Biochemist: The target is a MerR family transcriptional regulator from Bacillales: MKGTITINQLARIFDISHHQIRYYEEKGLLFPSYVDKNKYRKYALKEIYQLAQILMLRNLNISINQIKDI

The starting nanobody, numbered sequentially, is: QVQLVESGGGVVQTGDSLMLSCTVSGHIFSDSIFGWFRQTPRKQREFVAAIKYDGSFVIYGNSVKGRFTVSRDNAKNMVYLRMNSLKPEDTAVYFCAVYTLRPLGLLSFQIEVYWGQGTQVTVSS

Predicted starting complex, target first:
């Protein structure tokens, strides 16, 4: 799958911890594009924009539950 | 450079309606989120409402849900806040803001925030 990145690369784009990305996945706000045979989570451009949206909303003090209702 | 200017504030009575406008100038990407916030002198800035540029969602703060409606007109570069059933506790300076995702290069992005200067709304009992 060309054009995908790992969780650590995704975290680096926004200068956040990969633990924060996993937290959003656990809450159902974000999903990897796929998980490869080596169990690495892969994210495409769509997921990058989805994470950016989550971070914007959190900075606006929008709760996780409100973001889920989007 | 993005600039935001609020208008439509004023003095109204309890139970009245009022429409605030936010004029947006500069380039806005379709992944942007517009927000309305309010502030009183003795409290921290409170989230009021947000709307996605492409219209895919709106969000309201609990204190205004059911009374306020946020909308946008992208052709006119305008964001609106219609405030119904106003109460004295809605008295505040109202600010509009935009969060936008700026591409910087291949897989390089920056979230940017721009704020207006605010418009006063005063609700008399």
């Amino acid at each position: 799958m060309k054009g995908t990145i790992t969780i650590n690369q995704l975290a680096r784009i926004f200068d956040i911890s990969h633990h924060q990305i996993r937290y959003y996945e656990e809450k159902g706000l974000l999903f990897p594009s796929y998980v490869d045979k080596n169990k690495y989570r892969k994210y495409a451009l769509k997921e990058i924009y989805q994470l950016a949206q989550i971070l914007m909303l959190r900075n606006l003090n929008i709760s996780i539950n409100q973001i889920k209702d989007i | 450079q993005v600039q935001l200017v609020e208008s439509g504030g004023g003095v109204v009575q309890t139970g009245d309606s009022l429409m605030l406008s936010c004029t947006v100038s500069g380039h806005i990407f379709s992944d942007s989120i517009f927000g309305w916030f309010r502030q009183t002198p003795r409290k921290q800035r409170e989230f009021v409402a947000a709307i996605k540029y492409d219209g895919s969602f709106v969000i309201y703060g609990n204190s205004v849900k059911g009374r306020f409606t946020v909308s946008r007109d992208n052709a006119k570069n305008m964001v609106y806040l219609r405030m119904n059933s106003l109460k004295p506790e809605d008295t505040a300076v109202y600010f509009c803001a935009v969060y936008t995702l700026r591409p910087l290069g291949l897989l390089s992005f920056q979230i940017e925030v721009y704020w207006g200067q605010g418009t006063q709304v005063t609700v008399s009992s």

Structural biologist: Every structure and binding effect here is computed, not measured.

Biochemist: Does the binder mutation p.Phe57Leu improve on the start?

Structural biologist: No, predicted binding declines. In CDR2, Phe57 rests against the target's Gln53, Leu57 and Ile70. With leucine, no reliable binding arrangement emerges, suggesting that this patch favors the broad aromatic ring. The start remains the incumbent.

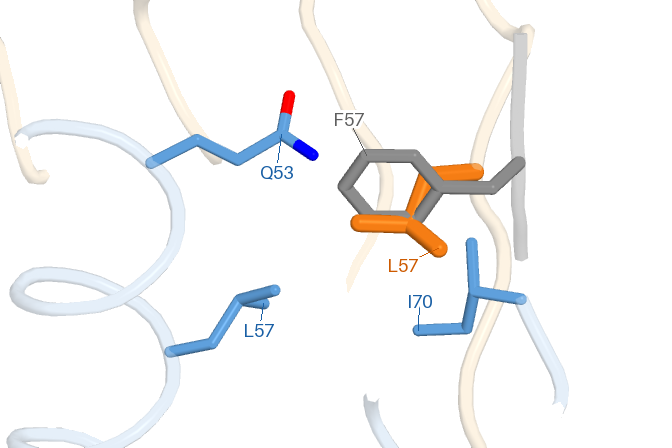
The p.Phe57Leu site, with the old side chain gray, the new one orange, and target Gln53, Leu57 and Ile70 blue. Here and below, any dashes link polar atoms that lie close in one sampled model; the text goes by what most predictions agree on, which may be fewer bonds.

Biochemist: What consequence do p.Pro103Ile and p.Ile111Pro have?

Structural biologist: Modelled binding becomes much weaker. In CDR3, Pro103 makes no lasting contact, but Ile111 nestles among target Phe14, Ala52, Leu55 and Met56. The mutant cannot be placed confidently; proline at 111 may sacrifice hydrophobic contact and distort the loop.

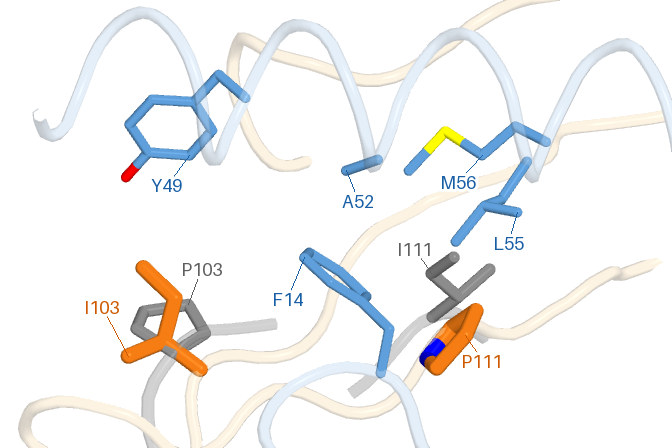
Mutations p.Ile111Pro and p.Pro103Ile with target Phe14, Tyr49, Ala52, Leu55 and Met56.

Biochemist: How do p.Tyr99Leu, p.Leu101Phe and p.Leu107Val change affinity?

Structural biologist: They are predicted to lower it sharply. In CDR3, Tyr99 meets target Met56 and Leu60 and hydrogen-bonds to Asn59; binder Leu101 covers target Tyr49 and Ala52, and binder Leu107 meets target Ile48. Reshaping all three leaves no dependable complex and no single culprit.

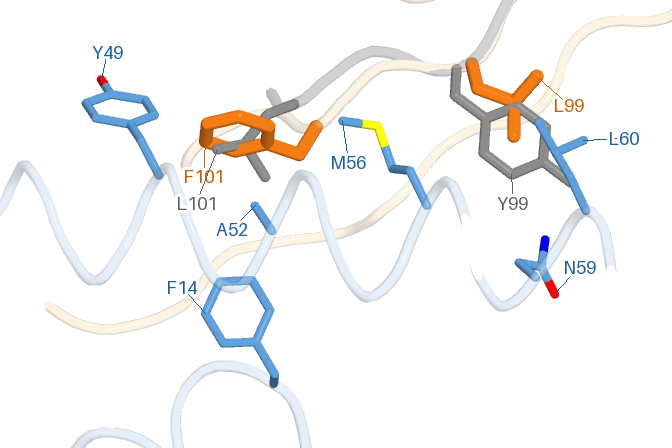
Mutations p.Leu101Phe and p.Tyr99Leu with target Phe14, Tyr49, Ala52, Met56, Asn59 and Leu60.

Biochemist: What do p.Phe109Leu and p.Gln110Lys do to the interaction?

Structural biologist: They tighten the predicted interaction, giving a new incumbent. Leucine at CDR3 position 109 keeps target Ile48 and Tyr49 and exchanges Leu45 for Phe14, while binder Leu107 gains target Ile5. Neither residue at 110 makes steady contact. The smaller leucine may fit better, though the mutations are not separated.

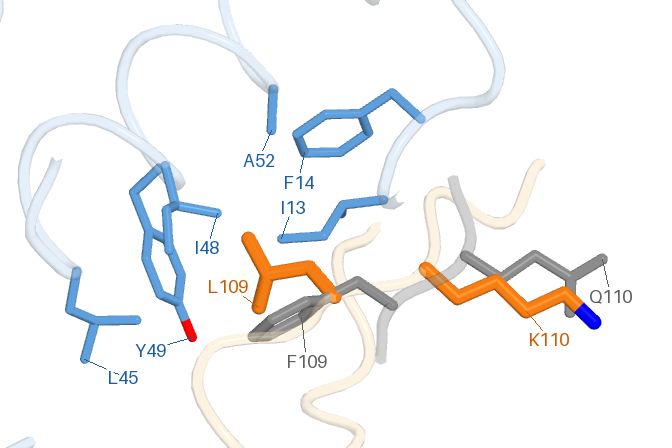
Mutations p.Phe109Leu and p.Gln110Lys with target Ile13, Phe14, Leu45, Ile48, Tyr49 and Ala52.

Biochemist: Are p.Asp31Pro, p.Tyr99Ala and p.Leu104Gly together beneficial, detrimental or neutral?

Structural biologist: Beneficial in the prediction, so all three carry forward. In CDR1, position 31 keeps target Tyr49 and adds Met56. Binder Ala99 gives up target Asn59, hydrogen bond included, but retains Met56 and Leu60; position 104 stays without steady contact. Elsewhere, binder Ile33, Phe47 and Lys52 gain contacts while Leu101 and Leu107 lose some. Shedding bulk and charge may let the target helix settle differently.

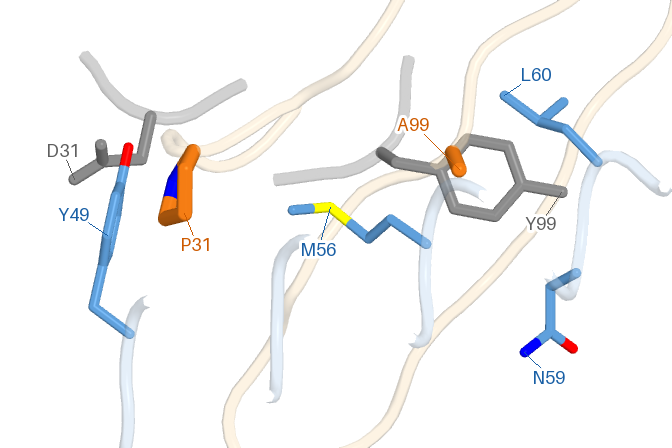
Mutations p.Tyr99Ala and p.Asp31Pro with target Tyr49, Met56, Asn59 and Leu60.

Biochemist: Do p.Phe57Met and p.Ile59Phe improve on that incumbent?

Structural biologist: No, computed binding declines. Methionine only grazes target Ile70, where the ring covered Gln53, Leu57 and Ile70. Binder position 59 keeps target Ile70 and adds Leu57, but a ring there apparently cannot compensate.

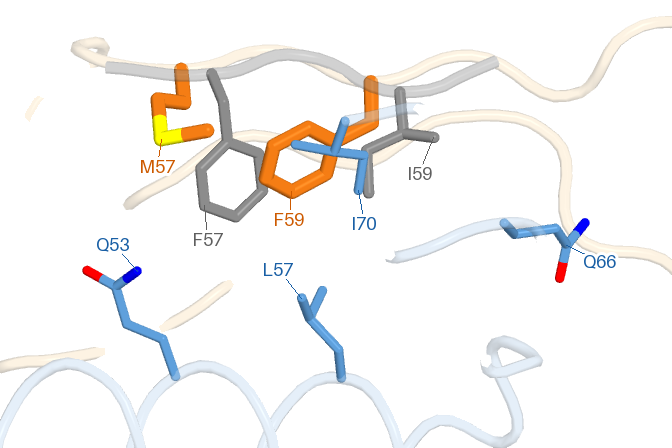
Mutations p.Ile59Phe and p.Phe57Met with target Gln53, Leu57, Gln66 and Ile70.

Biochemist: What follows from p.Ile33Leu with p.Lys52Val?

Structural biologist: Predicted binding becomes far weaker. CDR1's Ile33 sits on target Met56, Leu57 and Leu60, while CDR2's Lys52 hydrogen-bonds to target Tyr49 and Gln53. Valine's side chain cannot make those bonds, and leucine branches differently from isoleucine. Either might explain why no convincing complex appears.

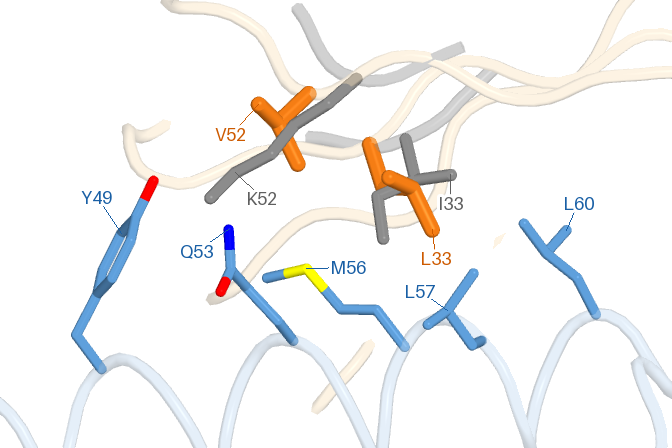
Mutations p.Ile33Leu and p.Lys52Val with target Tyr49, Gln53, Met56, Leu57 and Leu60.

Biochemist: How do p.Thr100Asp and p.Ile111Leu change affinity?

Structural biologist: Expected affinity falls steeply. In CDR3, Thr100 brushes target Met56, and binder Ile111 lies against target Leu55, Met56 and Asn59. The mutant's placement is uncertain, perhaps because of a charge beside this largely greasy patch, or altered branching at 111.

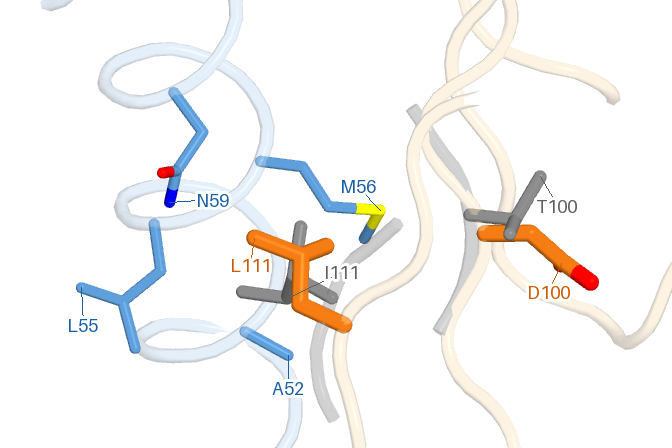
Mutations p.Ile111Leu and p.Thr100Asp with target Ala52, Leu55, Met56 and Asn59.

Biochemist: What do p.Tyr53Val and p.Ile111Phe do to the interaction?

Structural biologist: They greatly loosen it in the model. CDR2 position 53 loses a faint touch on target Tyr49. Binder Phe111 keeps isoleucine's partners and adds target Phe14, which binder Leu101 also reaches. These contacts do not explain the drop.

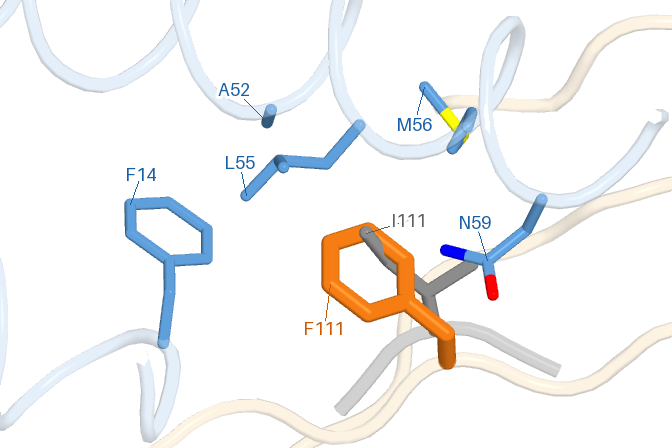
Mutation p.Ile111Phe with target Phe14, Ala52, Leu55, Met56 and Asn59.

Biochemist: Is p.Lys52Leu beneficial, detrimental or neutral?

Structural biologist: Detrimental to predicted binding. Leucine still touches target Gln53, but loses Tyr49 and the hydrogen bonds to both. Other binder residues add hydrophobic contacts without rescuing the design, so lysine's polar tip probably matters.

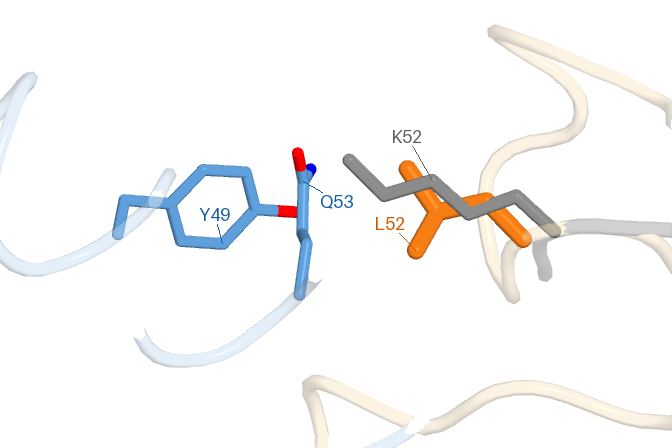
Mutation p.Lys52Leu with target Tyr49 and Gln53.

Biochemist: Does p.Phe57Leu with p.Ser108Asp improve binding?

Structural biologist: No, predicted binding declines greatly. Binder position 57 still meets target Gln53, Leu57 and Ile70, and CDR3 position 108 still skims target Ile13. Unchanged partners leave the loss unexplained, although leucine at 57 also fares badly alone.

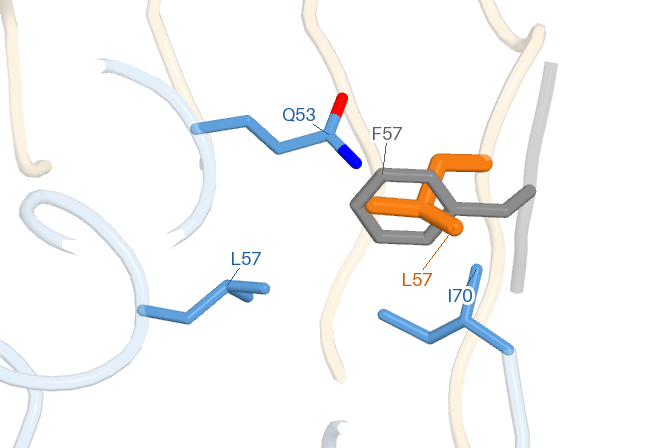
Mutation p.Phe57Leu with target Gln53, Leu57 and Ile70.

Biochemist: What consequence do p.Ile33Leu and p.Phe57Tyr have?

Structural biologist: Computed binding becomes much weaker. Both original side chains press on target Leu57, and the mutant finds no trustworthy fit. That shared hydrophobic surface may not tolerate shifted branching, an added hydroxyl, or both.

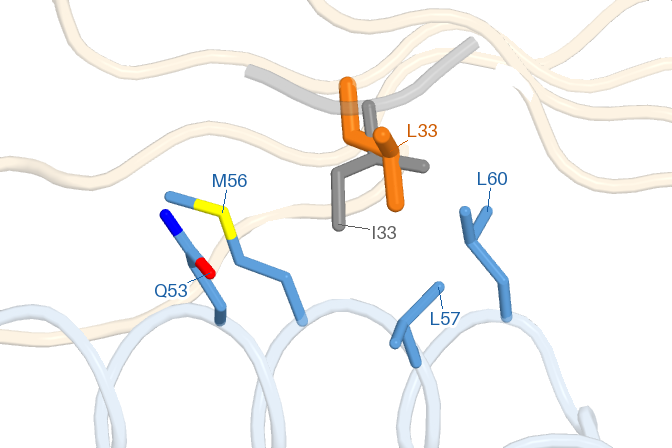
Mutation p.Ile33Leu with target Gln53, Met56, Leu57 and Leu60.

Biochemist: How do p.Ile33Tyr and p.Ala99Leu change affinity?

Structural biologist: They lower predicted affinity drastically. Binder Ile33 and Ala99 share target Met56 and Leu60. Enlarging both plausibly crowds that helix face, though there is no reliable mutant structure to confirm it.

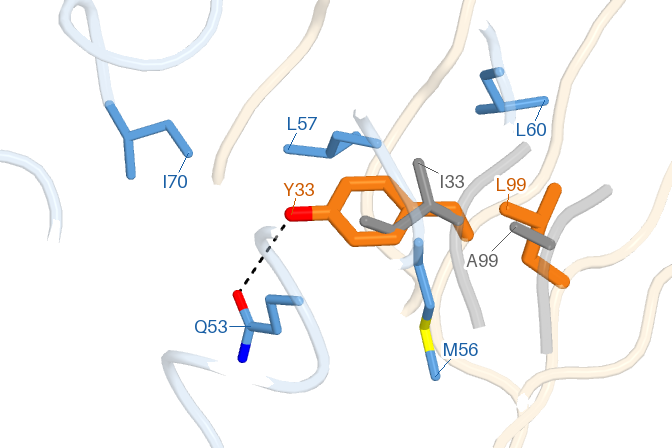
Mutations p.Ile33Tyr and p.Ala99Leu with target Gln53, Met56, Leu57, Leu60 and Ile70.

Biochemist: What does p.Pro31Thr do to the interaction?

Structural biologist: It tightens the modelled interaction and joins the incumbent. Threonine keeps target Tyr49 but drops Met56, and binder Lys52 loses its packing against target Gln53 while keeping that hydrogen bond. The contacts do not account for the gain; perhaps CDR1 relaxes without proline's constraint.

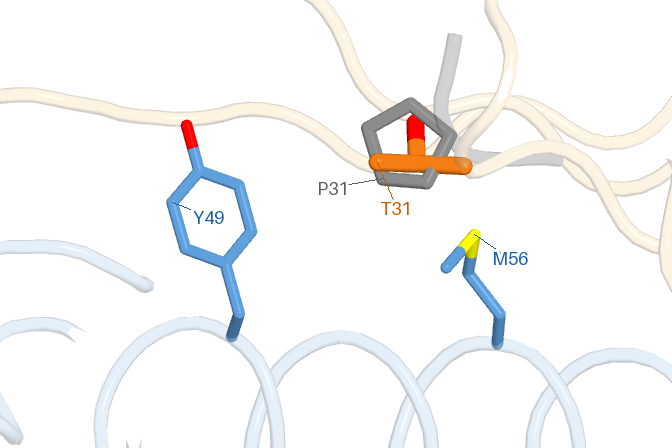
Mutation p.Pro31Thr with target Tyr49 and Met56.

Biochemist: Which label suits p.Leu107Ile with p.Leu109Asp: beneficial, detrimental or neutral?

Structural biologist: Strongly detrimental, by prediction. Binder Leu109 lies against target Ile13 and Phe14, with a backbone-to-backbone hydrogen bond to Ile13. Aspartate hardly reaches Ile13, probably because charge suits this nonpolar patch poorly. Binder position 107 engages target Ile13 more fully, and binder Lys65 gains a salt bridge to target Asp69, but these do not offset the loss.

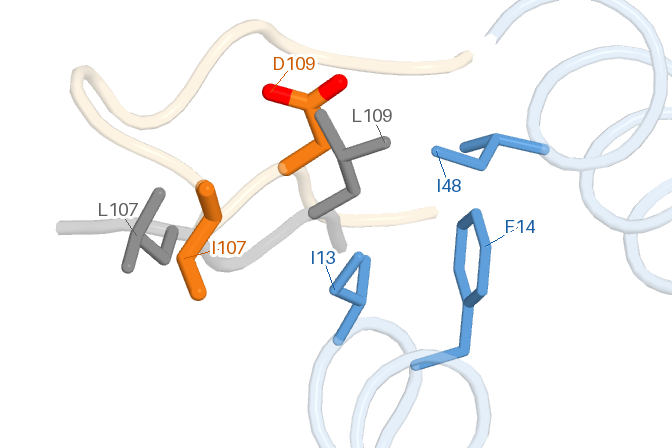
Mutations p.Leu109Asp and p.Leu107Ile with target Ile13, Phe14 and Ile48.

Biochemist: Do p.Ile33Ser, p.Thr100His and p.Ile111Val improve on the incumbent?

Structural biologist: No, expected binding declines severely. Both isoleucines bear on target Met56 and its neighbors, while the threonine only brushes it. The mutant has no well-defined placement; trimming hydrophobic side chains and adding a bulky histidine could each contribute.

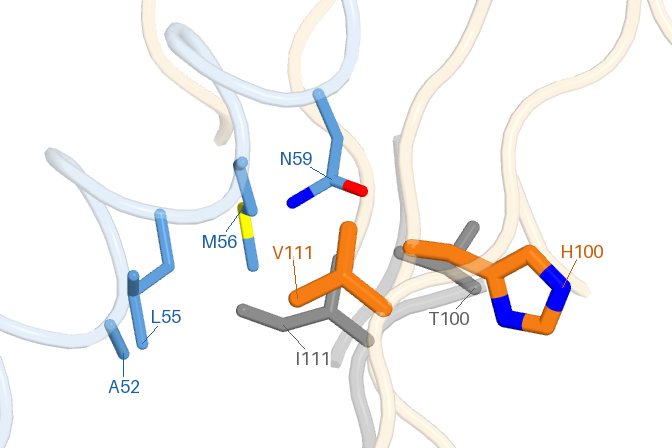
Mutations p.Ile111Val and p.Thr100His with target Ala52, Leu55, Met56 and Asn59.

Biochemist: What follows from p.Ile33Leu, p.Phe57Tyr and p.Ser108Gly?

Structural biologist: Predicted binding becomes far weaker. Binder Ser108 scarcely meets target Ile13, whereas the other two positions converge on target Leu57. As with that pair alone, no credible complex emerges, so glycine offers no apparent rescue.

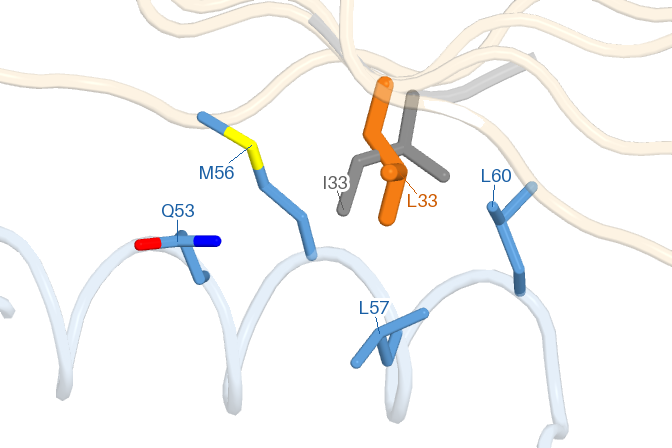
Mutation p.Ile33Leu with target Gln53, Met56, Leu57 and Leu60.

Biochemist: Which design is best overall?

Structural biologist: The one carrying p.Asp31Thr, p.Tyr99Ala, p.Leu104Gly, p.Phe109Leu and p.Gln110Lys. It is predicted to bind far better than the start, with a confidently modelled interface: QVQLVESGGGVVQTGDSLMLSCTVSGHIFSTSIFGWFRQTPRKQREFVAAIKYDGSFVIYGNSVKGRFTVSRDNAKNMVYLRMNSLKPEDTAVYFCAVATLRPGGLLSLKIEVYWGQGTQVTVSS

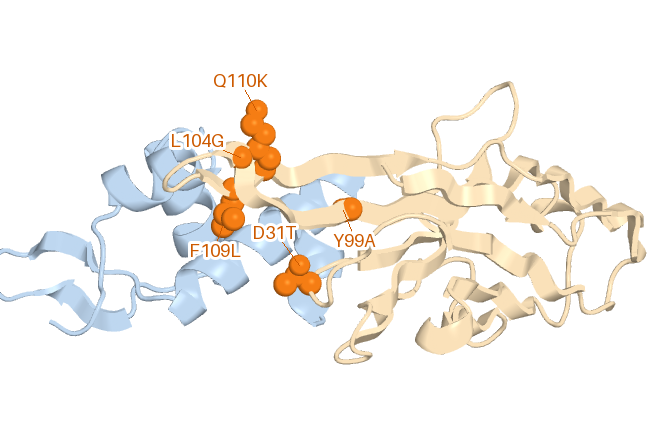
The final complex, with the target pale blue, the binder pale orange and side chains differing from the start as orange spheres.

Biochemist: What does this target want from a binder?

Structural biologist: The predictions favor closely fitted hydrophobic side chains along the target helix bearing Leu55, Met56, Leu57 and Leu60: isoleucine at binder positions 33 and 111, phenylalanine at 57 and a small alanine at 99. Framework Phe37 and Phe47 extend that surface. They also favor binder Lys52 hydrogen-bonding to target Gln53, binder Thr31 and Leu101 beside target Tyr49, and binder Leu109 against target Ile13 and Phe14.

In the binder, they disfavor replacing Phe57, a nonpolar residue at 52, aspartate at 109, and enlarging 33 and 99 together. Every design altering Ile33 or Ile111 fares far worse, even with conservative swaps, though always alongside other mutations.